# Nanobody edits against a bacterial Mut7-C RNAse domain-containing protein

A surface that mixes aromatic rings with charged side chains poses a chemical problem: a binder must cover the nonpolar parts without stranding the charges away from water. This site on a bacterial Mut7-C RNAse domain-containing protein is of that kind, and the binder is a 115-residue nanobody (VHH). All structures here are models, and every verdict on binding comes from calculation rather than experiment.

Target sequence: MRSDMDNSRHRFVADVMLGKLARWLRLLGCDVLYDNSGEDSSLLATALSENRILITHDTELARRAKSNGYLVETEGTENQLREIIRWFDIEPVLYGDRCPECNGTISEVPRESIEGEVPEYTYRTHNTFRRCENCGRIFWVGSHRELAQEDLKRILSNPVED

Starting nanobody: EVQLVESGGGLVQAGESLRLSCAASGSLSDIVAMGWYRQPPGKQREGVAAIYGESSTKYAESVKGRFAISKANAKNTVYLQMNSLRPEDTAVYYCKVETPRVSYWGQGTQVTVSS

Structure prediction before any mutation:
């Protein structure tokens, strides 16, 4: 992991209501814990013990977390993402080394090791494949990443009160 | 060229106050945000306080009620009033000025709070 352009130094735990935001932050390479069954006391304990920032819409929860708390003030995932990127000075680049589904590490794998695990035309037309070391999901470079980058650019160009 | 000049840092005792200021020199227009960040010893830089637009403010939870951000538009200057300082407030404090195209950072000013 490279630290200069590596958003993995941004470590969060997300309130249950912020799952979509957590997914986006993982796409940016941030280390984001998210459990849709989390209790307030469990979230606070995780933030403290793992030295993570607890991101939440709950004013009281953010206050209880003190220096480990961040109150998300905007509504809607795109506004919230813009808010977090700006406040934490997160690099707005989609690195693809953090699994958006499970927070696991994604790494490049030999092409032959995944033959038969993706559609045949995908295997034939792509040279580079990556796999999540935790959940096993396979990723490849393509137009979906370019579309996600365009969405990110649009989100960051919009004003806060949008 | 735009330069941000920070002042007001220093060594103080816990419970005391300091006022930081940051003035933008040069021609700077279209400011959309001004703020303060800090880097504690051995830690990553973190947000402290910001003003968005004319008057919308945001504070880190750890400083709410103790710190107050303000600005002087005519001087392109942002201030941070730091009251009831604690040893954990010890850090290099940086000002940041945002425009639609680019952000500018100051050189940083040291604040040290002894117990």
């Amino acid at each position: 992991m490279r630290s200069d352009m590596d958003n993995s130094r941004h470590r969060f735990v997300a309130d249950v209501m912020l799952g979509k935001l957590a997914r986006w932050l993982r796409l940016l390479g941030c280390d984001v814990l998210y459990d849709n069954s989390g209790e307030d006391s469990s979230l606070l304990a995780t933030a403290l013990s793992e030295n993570r920032i607890l991101i939440t819409h709950d004013t009281e929860l953010a206050r209880r977390a003190k220096s480990n708390g961040y109150l998300v003030e905007t509504e809607g995932t795109e506004n919230q993402l813009r808010e977090i990127i700006r406040w934490f000075d997160i690099e707005p680049v989609l690195y693809g080394d953090r699994c958006p589904e499970c927070n696991g590490t994604i790494s490049e794998v030999p092409r032959e090791s995944i033959e038969g695990e993706v559609p045949e035309y995908t295997y034939r037309t792509h040279n580079t494949f990556r796999r999540c070391e935790n959940c096993g999901r396979i990723f490849w470079v393509g137009s979906h990443r370019e579309l996600a980058q365009e969405d990110l650019k649009r989100i960051l160009s919009n004003p806060v009160e949008d | 060229e735009v330069q941000l000049v920070e002042s007001g840092g220093g060594l103080v005792q816990a419970g005391e106050s300091l006022r930081l200021s940051c003035a933008a020199s040069g021609s700077l227009s279209d400011i959309v945000a001004m703020g303060w960040y800090r880097q504690p010893p051995g830690k990553q830089r973190e947000g402290v306080a910001a003003i968005y637009g004319e008057s919308s403010t945001k504070y880190a939870e750890s400083v709410k009620g103790r710190f107050a951000i303000s600005k002087a538009n005519a001087k392109n200057t942002v201030y941070l009033q730091m009251n009831s300082l604690r040893p954990e407030d010890t850090a290099v404090y940086y000002c940041k000025v945002e425009t639609p195209r680019v952000s500018y950072w100051g050189q940083g000013t040291q604040v040290t709070v002894s117990s």

Numbering is sequential along each chain and follows no antibody scheme. In the starting model, the binder's CDR2 meets the target's helical Arg86 and Trp87 and reaches across to Tyr70, Leu71 and Glu73. Binder Glu98 pairs with target Arg86, while binder Arg45 and Lys96 pair with target Asp89. Each round edits the incumbent, the best design so far, and is compared with it.

## Round 1: isoleucine in place of Val32

This CDR1 edit is predicted to be neutral. Valine has no persistent contact with the target, and the longer isoleucine only brushes the target's Arg86, apparently too lightly to matter. The starting design remains the incumbent.

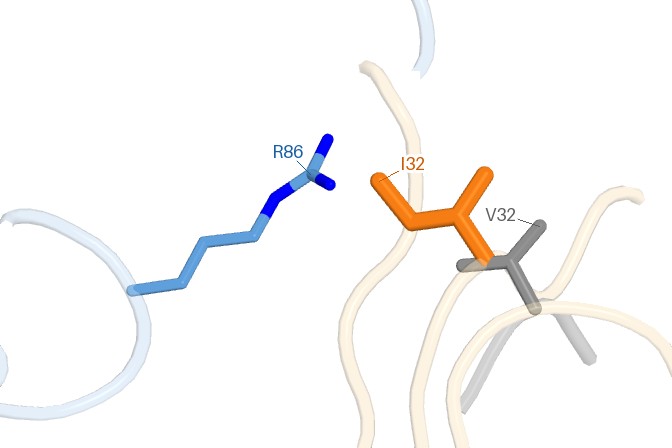
Isoleucine in place of Val32 near target Arg86, with the old side chain gray, the new one orange and target residues blue. Dashes in these pictures mark polar contacts in a single prediction; a bond that most other predictions lack is treated as absent in the text.

## Round 2: arginine in place of Lys58, glutamate in place of Tyr59

Together, these CDR2 edits are predicted to destabilize the complex, and both are dropped. Lys58 lies against the target's Tyr70, Glu73 and Trp87, forms a salt bridge with Glu73 and hydrogen-bonds to the Leu71 backbone. Tyr59 only grazes target Trp87.

The variant cannot be placed reliably. Arginine keeps the charge but changes the hydrogen-bonding geometry, and glutamate adds a negative charge; either could be responsible.

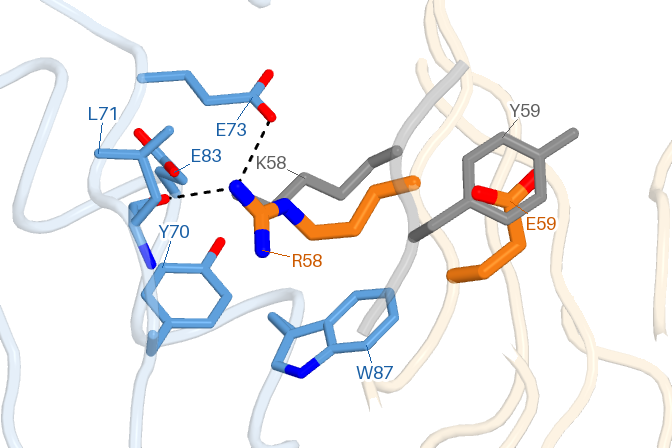
Arginine in place of Lys58 and glutamate in place of Tyr59, with target Tyr70, Leu71, Glu73, Glu83 and Trp87.

## Round 3: tryptophan in place of Glu98

The variant ranks lower and is set aside. In CDR3, Glu98 rests against the target's Arg86 and forms a salt bridge with it. Tryptophan cannot supply that opposite charge, a plausible cause, although its own position is too uncertain to interpret.

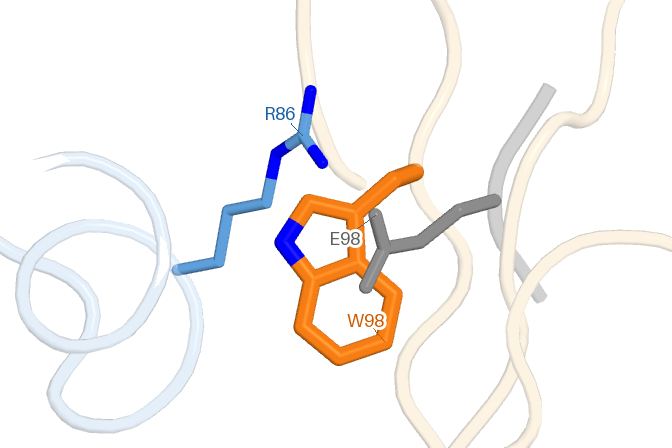
Tryptophan in place of Glu98, with target Arg86.

## Round 4: leucine in place of Lys58

This edit is predicted to be deleterious and is not kept. No dependable binding geometry emerges. Leucine retains a hydrocarbon chain but lacks the amino group that engages the target's Glu73 and Leu71 backbone, so nonpolar contact alone appears insufficient here.

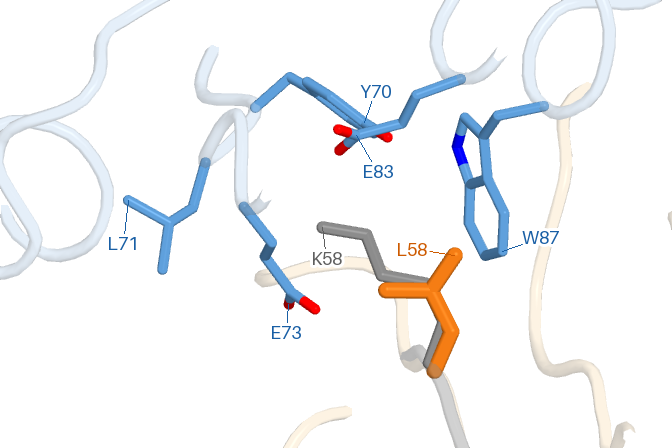
Leucine in place of Lys58, laid onto the earlier design's pose, with target Tyr70, Leu71, Glu73, Glu83 and Trp87.

## Round 5: leucine in place of Ala50

This CDR2 edit is predicted to stabilize the complex. Alanine touches the target's Trp87, whereas leucine reaches both Trp87 and Arg86. It probably fills spare room beside the indole ring and the hydrocarbon stem of the arginine. Leu50 joins the incumbent.

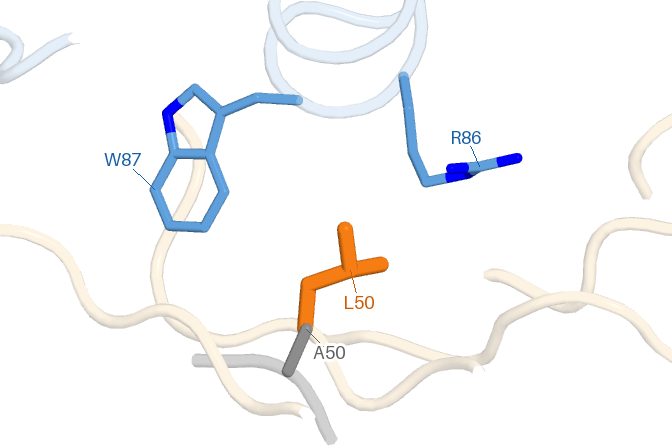
Leucine in place of Ala50, with target Arg86 and Trp87.

## Round 6: tryptophan in place of Ala33

The variant is expected to be a much weaker binder and is discarded. Ala33, in CDR1, makes only marginal contact with the target's Arg86. With tryptophan the model settles on no trustworthy arrangement, which may mean that the large ring lacks room in this incumbent.

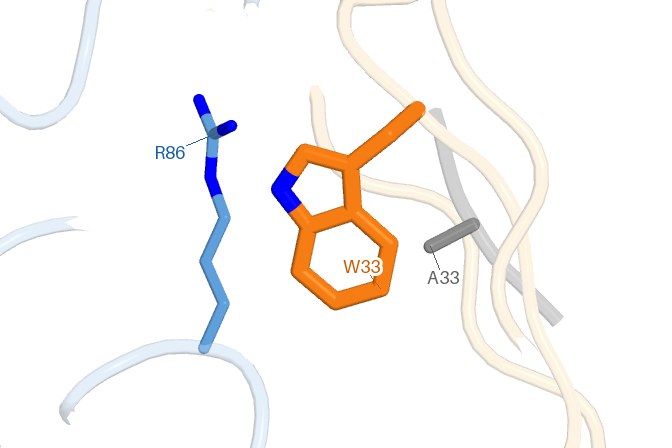
Tryptophan in place of Ala33, with target Arg86.

## Round 7: tryptophan in place of Ala33, histidine in place of Tyr59

This pair ranks far lower, and the incumbent stands. The original residues skim the target's Arg86 and Trp87, respectively, and neither replacement can be located with confidence. Trp33 alone causes a large drop in round 6, so this result says little about histidine.

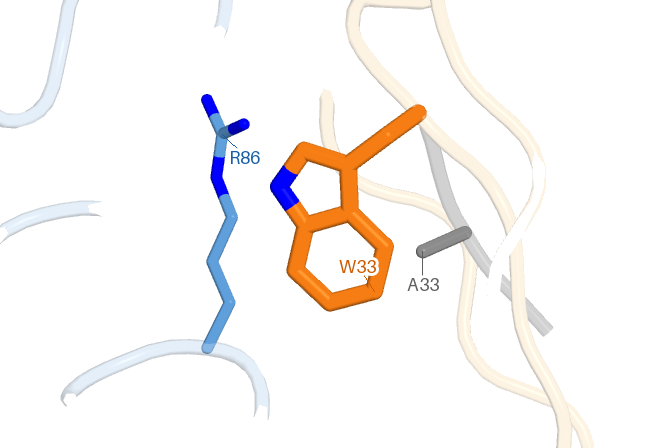
Tryptophan in place of Ala33 in the double variant, with target Arg86.

## Round 8: histidine in place of Tyr59

On its own, this edit is predicted to be beneficial, and it is carried forward with Leu50. Histidine, like tyrosine, only grazes the target's Trp87, but the neighboring framework residue Ala60 now rests against that ring. The benefit may be indirect, with the smaller side chain letting this stretch of the binder settle closer.

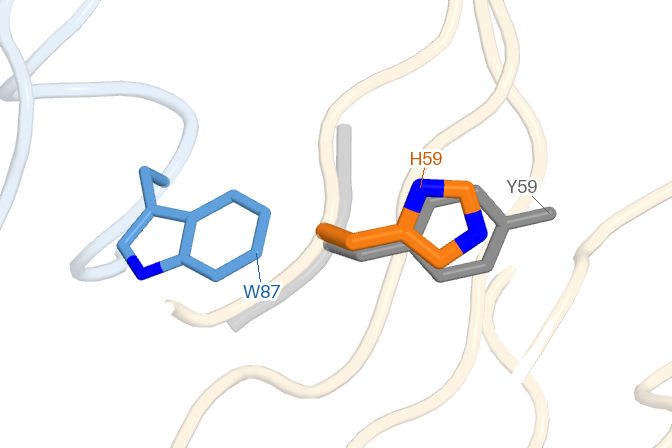
Histidine in place of Tyr59, with target Trp87.

## Round 9: methionine in place of Leu50, tyrosine in place of Lys58

The combination is predicted to destabilize the complex severely and is rejected. Its binding geometry is unresolved. Methionine puts a more flexible chain where leucine meets the target's Arg86 and Trp87, and tyrosine removes the charge that pairs with target Glu73. The drop fits the other replacements of Lys58, but the two edits cannot be separated.

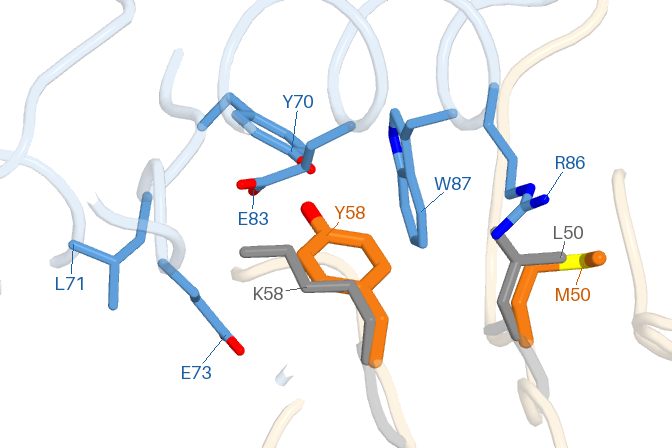
Methionine in place of Leu50 and tyrosine in place of Lys58, laid onto the earlier design's pose, with target Tyr70, Leu71, Glu73, Glu83, Arg86 and Trp87.

## Round 10: isoleucine in place of Val32

With Leu50 and His59 present, this edit ranks about level with the incumbent. Both side chains make only glancing contact with the target's Arg86, so the extra carbon seems to add little. Val32 stays.

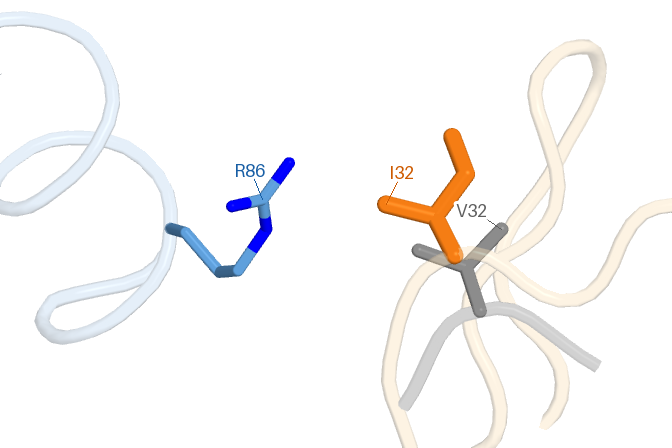
Isoleucine in place of Val32, with target Arg86.

## Round 11: isoleucine in place of Tyr52

This CDR2 variant is expected to be a stronger binder. Tyr52 lies against the target's Arg86 in the starting model, but in the incumbent it merely brushes target Val160. Isoleucine restores contact with Arg86, perhaps because a compact, branched chain fits better beside Leu50. The incumbent now carries Leu50, Ile52 and His59.

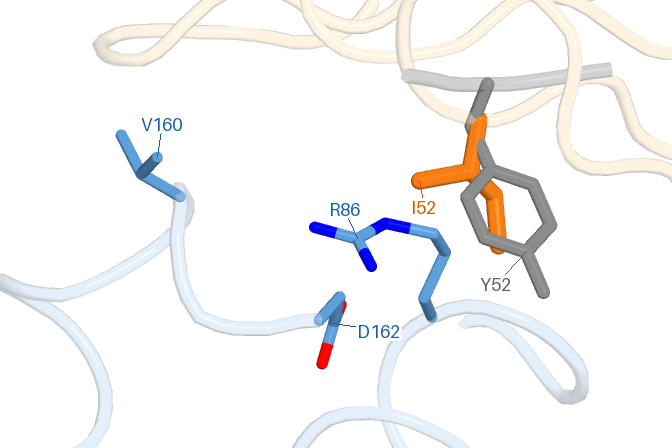
Isoleucine in place of Tyr52, with target Arg86, Val160 and Asp162.

## Round 12: tryptophan in place of Ala33, lysine in place of Pro100

These edits together are predicted to be strongly deleterious, and neither is retained. At position 100, in CDR3, neither proline nor lysine holds a lasting contact with the target.

Trp33 makes fuller contact with target Arg86 than alanine does, but Ile52 loses its own contact there. The binder's Tyr37 and Lys58 also lose hydrogen bonds to the target backbone, at Trp87 and Leu71 respectively. The ring may be shifting the binder, although an effect of Lys100 cannot be excluded.

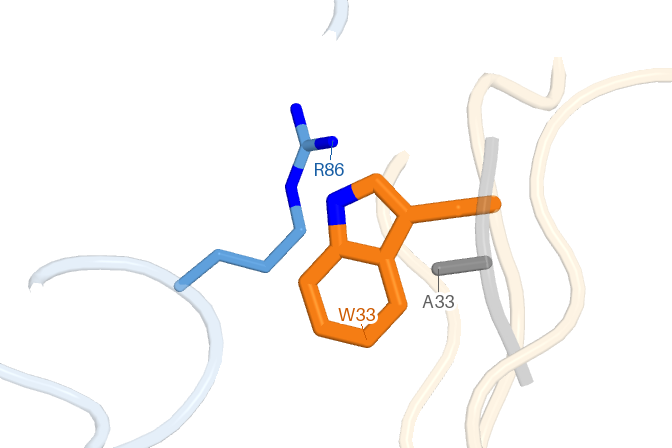
Tryptophan in place of Ala33 in the double variant, with target Arg86.

## Round 13: tryptophan in place of Ala33

Alone on this incumbent, the edit again ranks far lower and is dropped. Alanine's light touch on the target's Arg86 gives way to a complex that cannot be modelled with confidence. His59 and Ile52 evidently do not make the ring acceptable, and the large drop does not require Lys100.

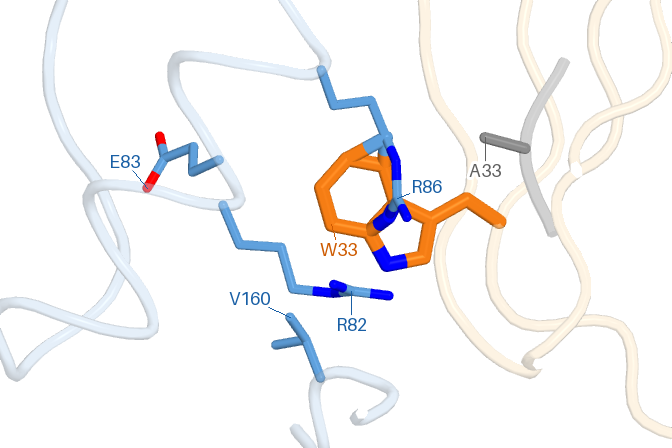
Tryptophan in place of Ala33, with target Arg82, Glu83, Arg86 and Val160.

## Round 14: isoleucine in place of Val32

The edit is once more predicted to be neutral, and valine is retained. Val32 now leans on Pro159 in the target's C-terminal tail, whereas isoleucine skims target Arg86. The contacts differ without a clear effect, suggesting that this position tolerates either residue.

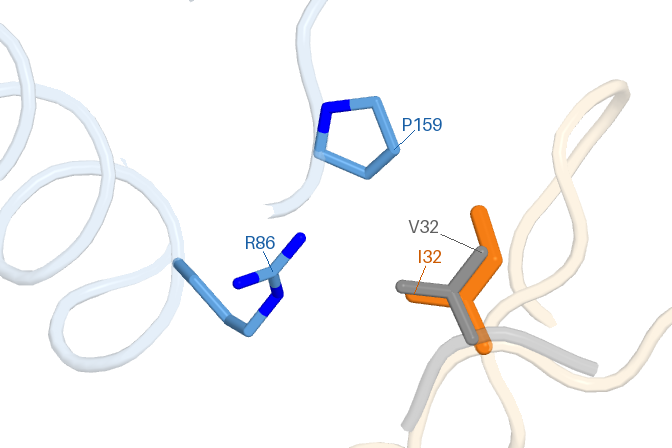
Isoleucine in place of Val32, with target Arg86 and Pro159.

## Round 15: tryptophan in place of Ala33, alanine in place of Leu50

This pair is predicted to stabilize the complex and becomes the incumbent. Where Ala33 only grazes the target's Arg86, Trp33 lies against Arg86, Trp87 and Val160. Ala50 keeps contact with Trp87 but gives up Arg86, and Ile52 loses Arg86 too. The binder's Val32 gains contact with target Arg86 and Asn158. One possible cost is that binder Glu98 approaches the like-charged target Asp89.

This variant differs from that of round 13 only at position 50. The likely explanation is that Leu50 and Trp33 compete for space, and alanine frees it for a ring that covers more of the target.

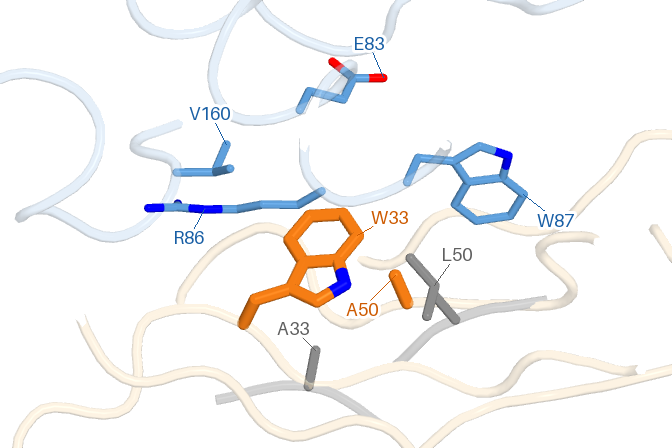
Tryptophan in place of Ala33 and alanine in place of Leu50, with target Glu83, Arg86, Trp87 and Val160.

## Round 16: phenylalanine in place of Trp33

The variant is expected to be a far weaker binder, so Trp33 stays. Phenylalanine still meets the target's Arg86 but misses Trp87 and Val160. Binder Val32 also loses target Asn158, and binder Ala60 loses target Trp87. Glu98 moves away from target Asp89, but that relief does not compensate. A single ring appears too small to span this patch.

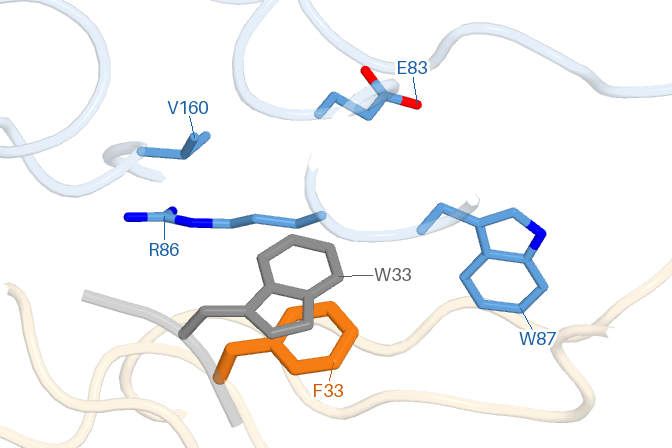
Phenylalanine in place of Trp33, with target Glu83, Arg86, Trp87 and Val160.

## Round 17: aspartate in place of Trp33

This edit is predicted to be highly deleterious and is not adopted. The variant yields no reliable placement. Aspartate could in principle pair with the target's Arg86, but it offers little surface for Trp87 and Val160, and burying its charge among them is probably costly.

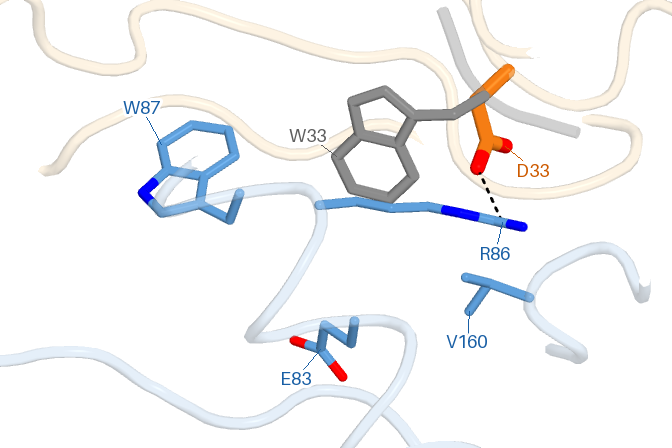
Aspartate in place of Trp33, with target Glu83, Arg86, Trp87 and Val160.

## The final design

The best design overall is that of round 15, which ranks far higher than the start and has a confidently modelled interface. It carries tryptophan in place of Ala33, isoleucine in place of Tyr52 and histidine in place of Tyr59, with position 50 back at alanine.

Final nanobody: EVQLVESGGGLVQAGESLRLSCAASGSLSDIVWMGWYRQPPGKQREGVAAIIGESSTKHAESVKGRFAISKANAKNTVYLQMNSLRPEDTAVYYCKVETPRVSYWGQGTQVTVSS

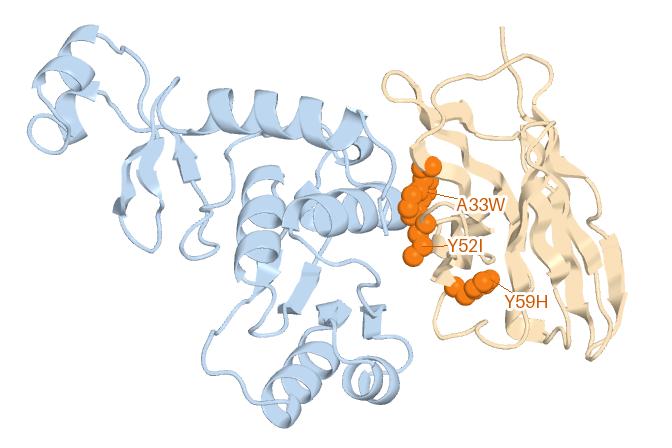
The whole final complex, with the target pale blue, the binder pale orange and the side chains that differ from the start as orange spheres.

## What the predictions favor at this site

The predictions favor broad nonpolar cover of the target's Arg86, Trp87 and Val160, best supplied by binder Trp33 with a small Ala50 beside it. Leu50 helps when position 33 is alanine. Ile52 and His59 each improve on tyrosine when introduced, although neither is retested alongside Trp33. Position 32 accepts valine or isoleucine in the backgrounds tried.

Around this center, the predictions favor keeping the binder's charge pairs: Lys58 with target Glu73, where it also bonds to the Leu71 backbone, and Glu98 with target Arg86. The final model also has binder Arg45 and Lys96 paired with target Asp89, Tyr37 bonded to the target's Arg86 backbone and Ser56 bonded to target Asp162, though no edit probes these residues.

The predictions disfavor combining Trp33 with Leu50, reducing Trp33 to phenylalanine or aspartate, and trading the charges of Lys58 or Glu98 for hydrophobic bulk.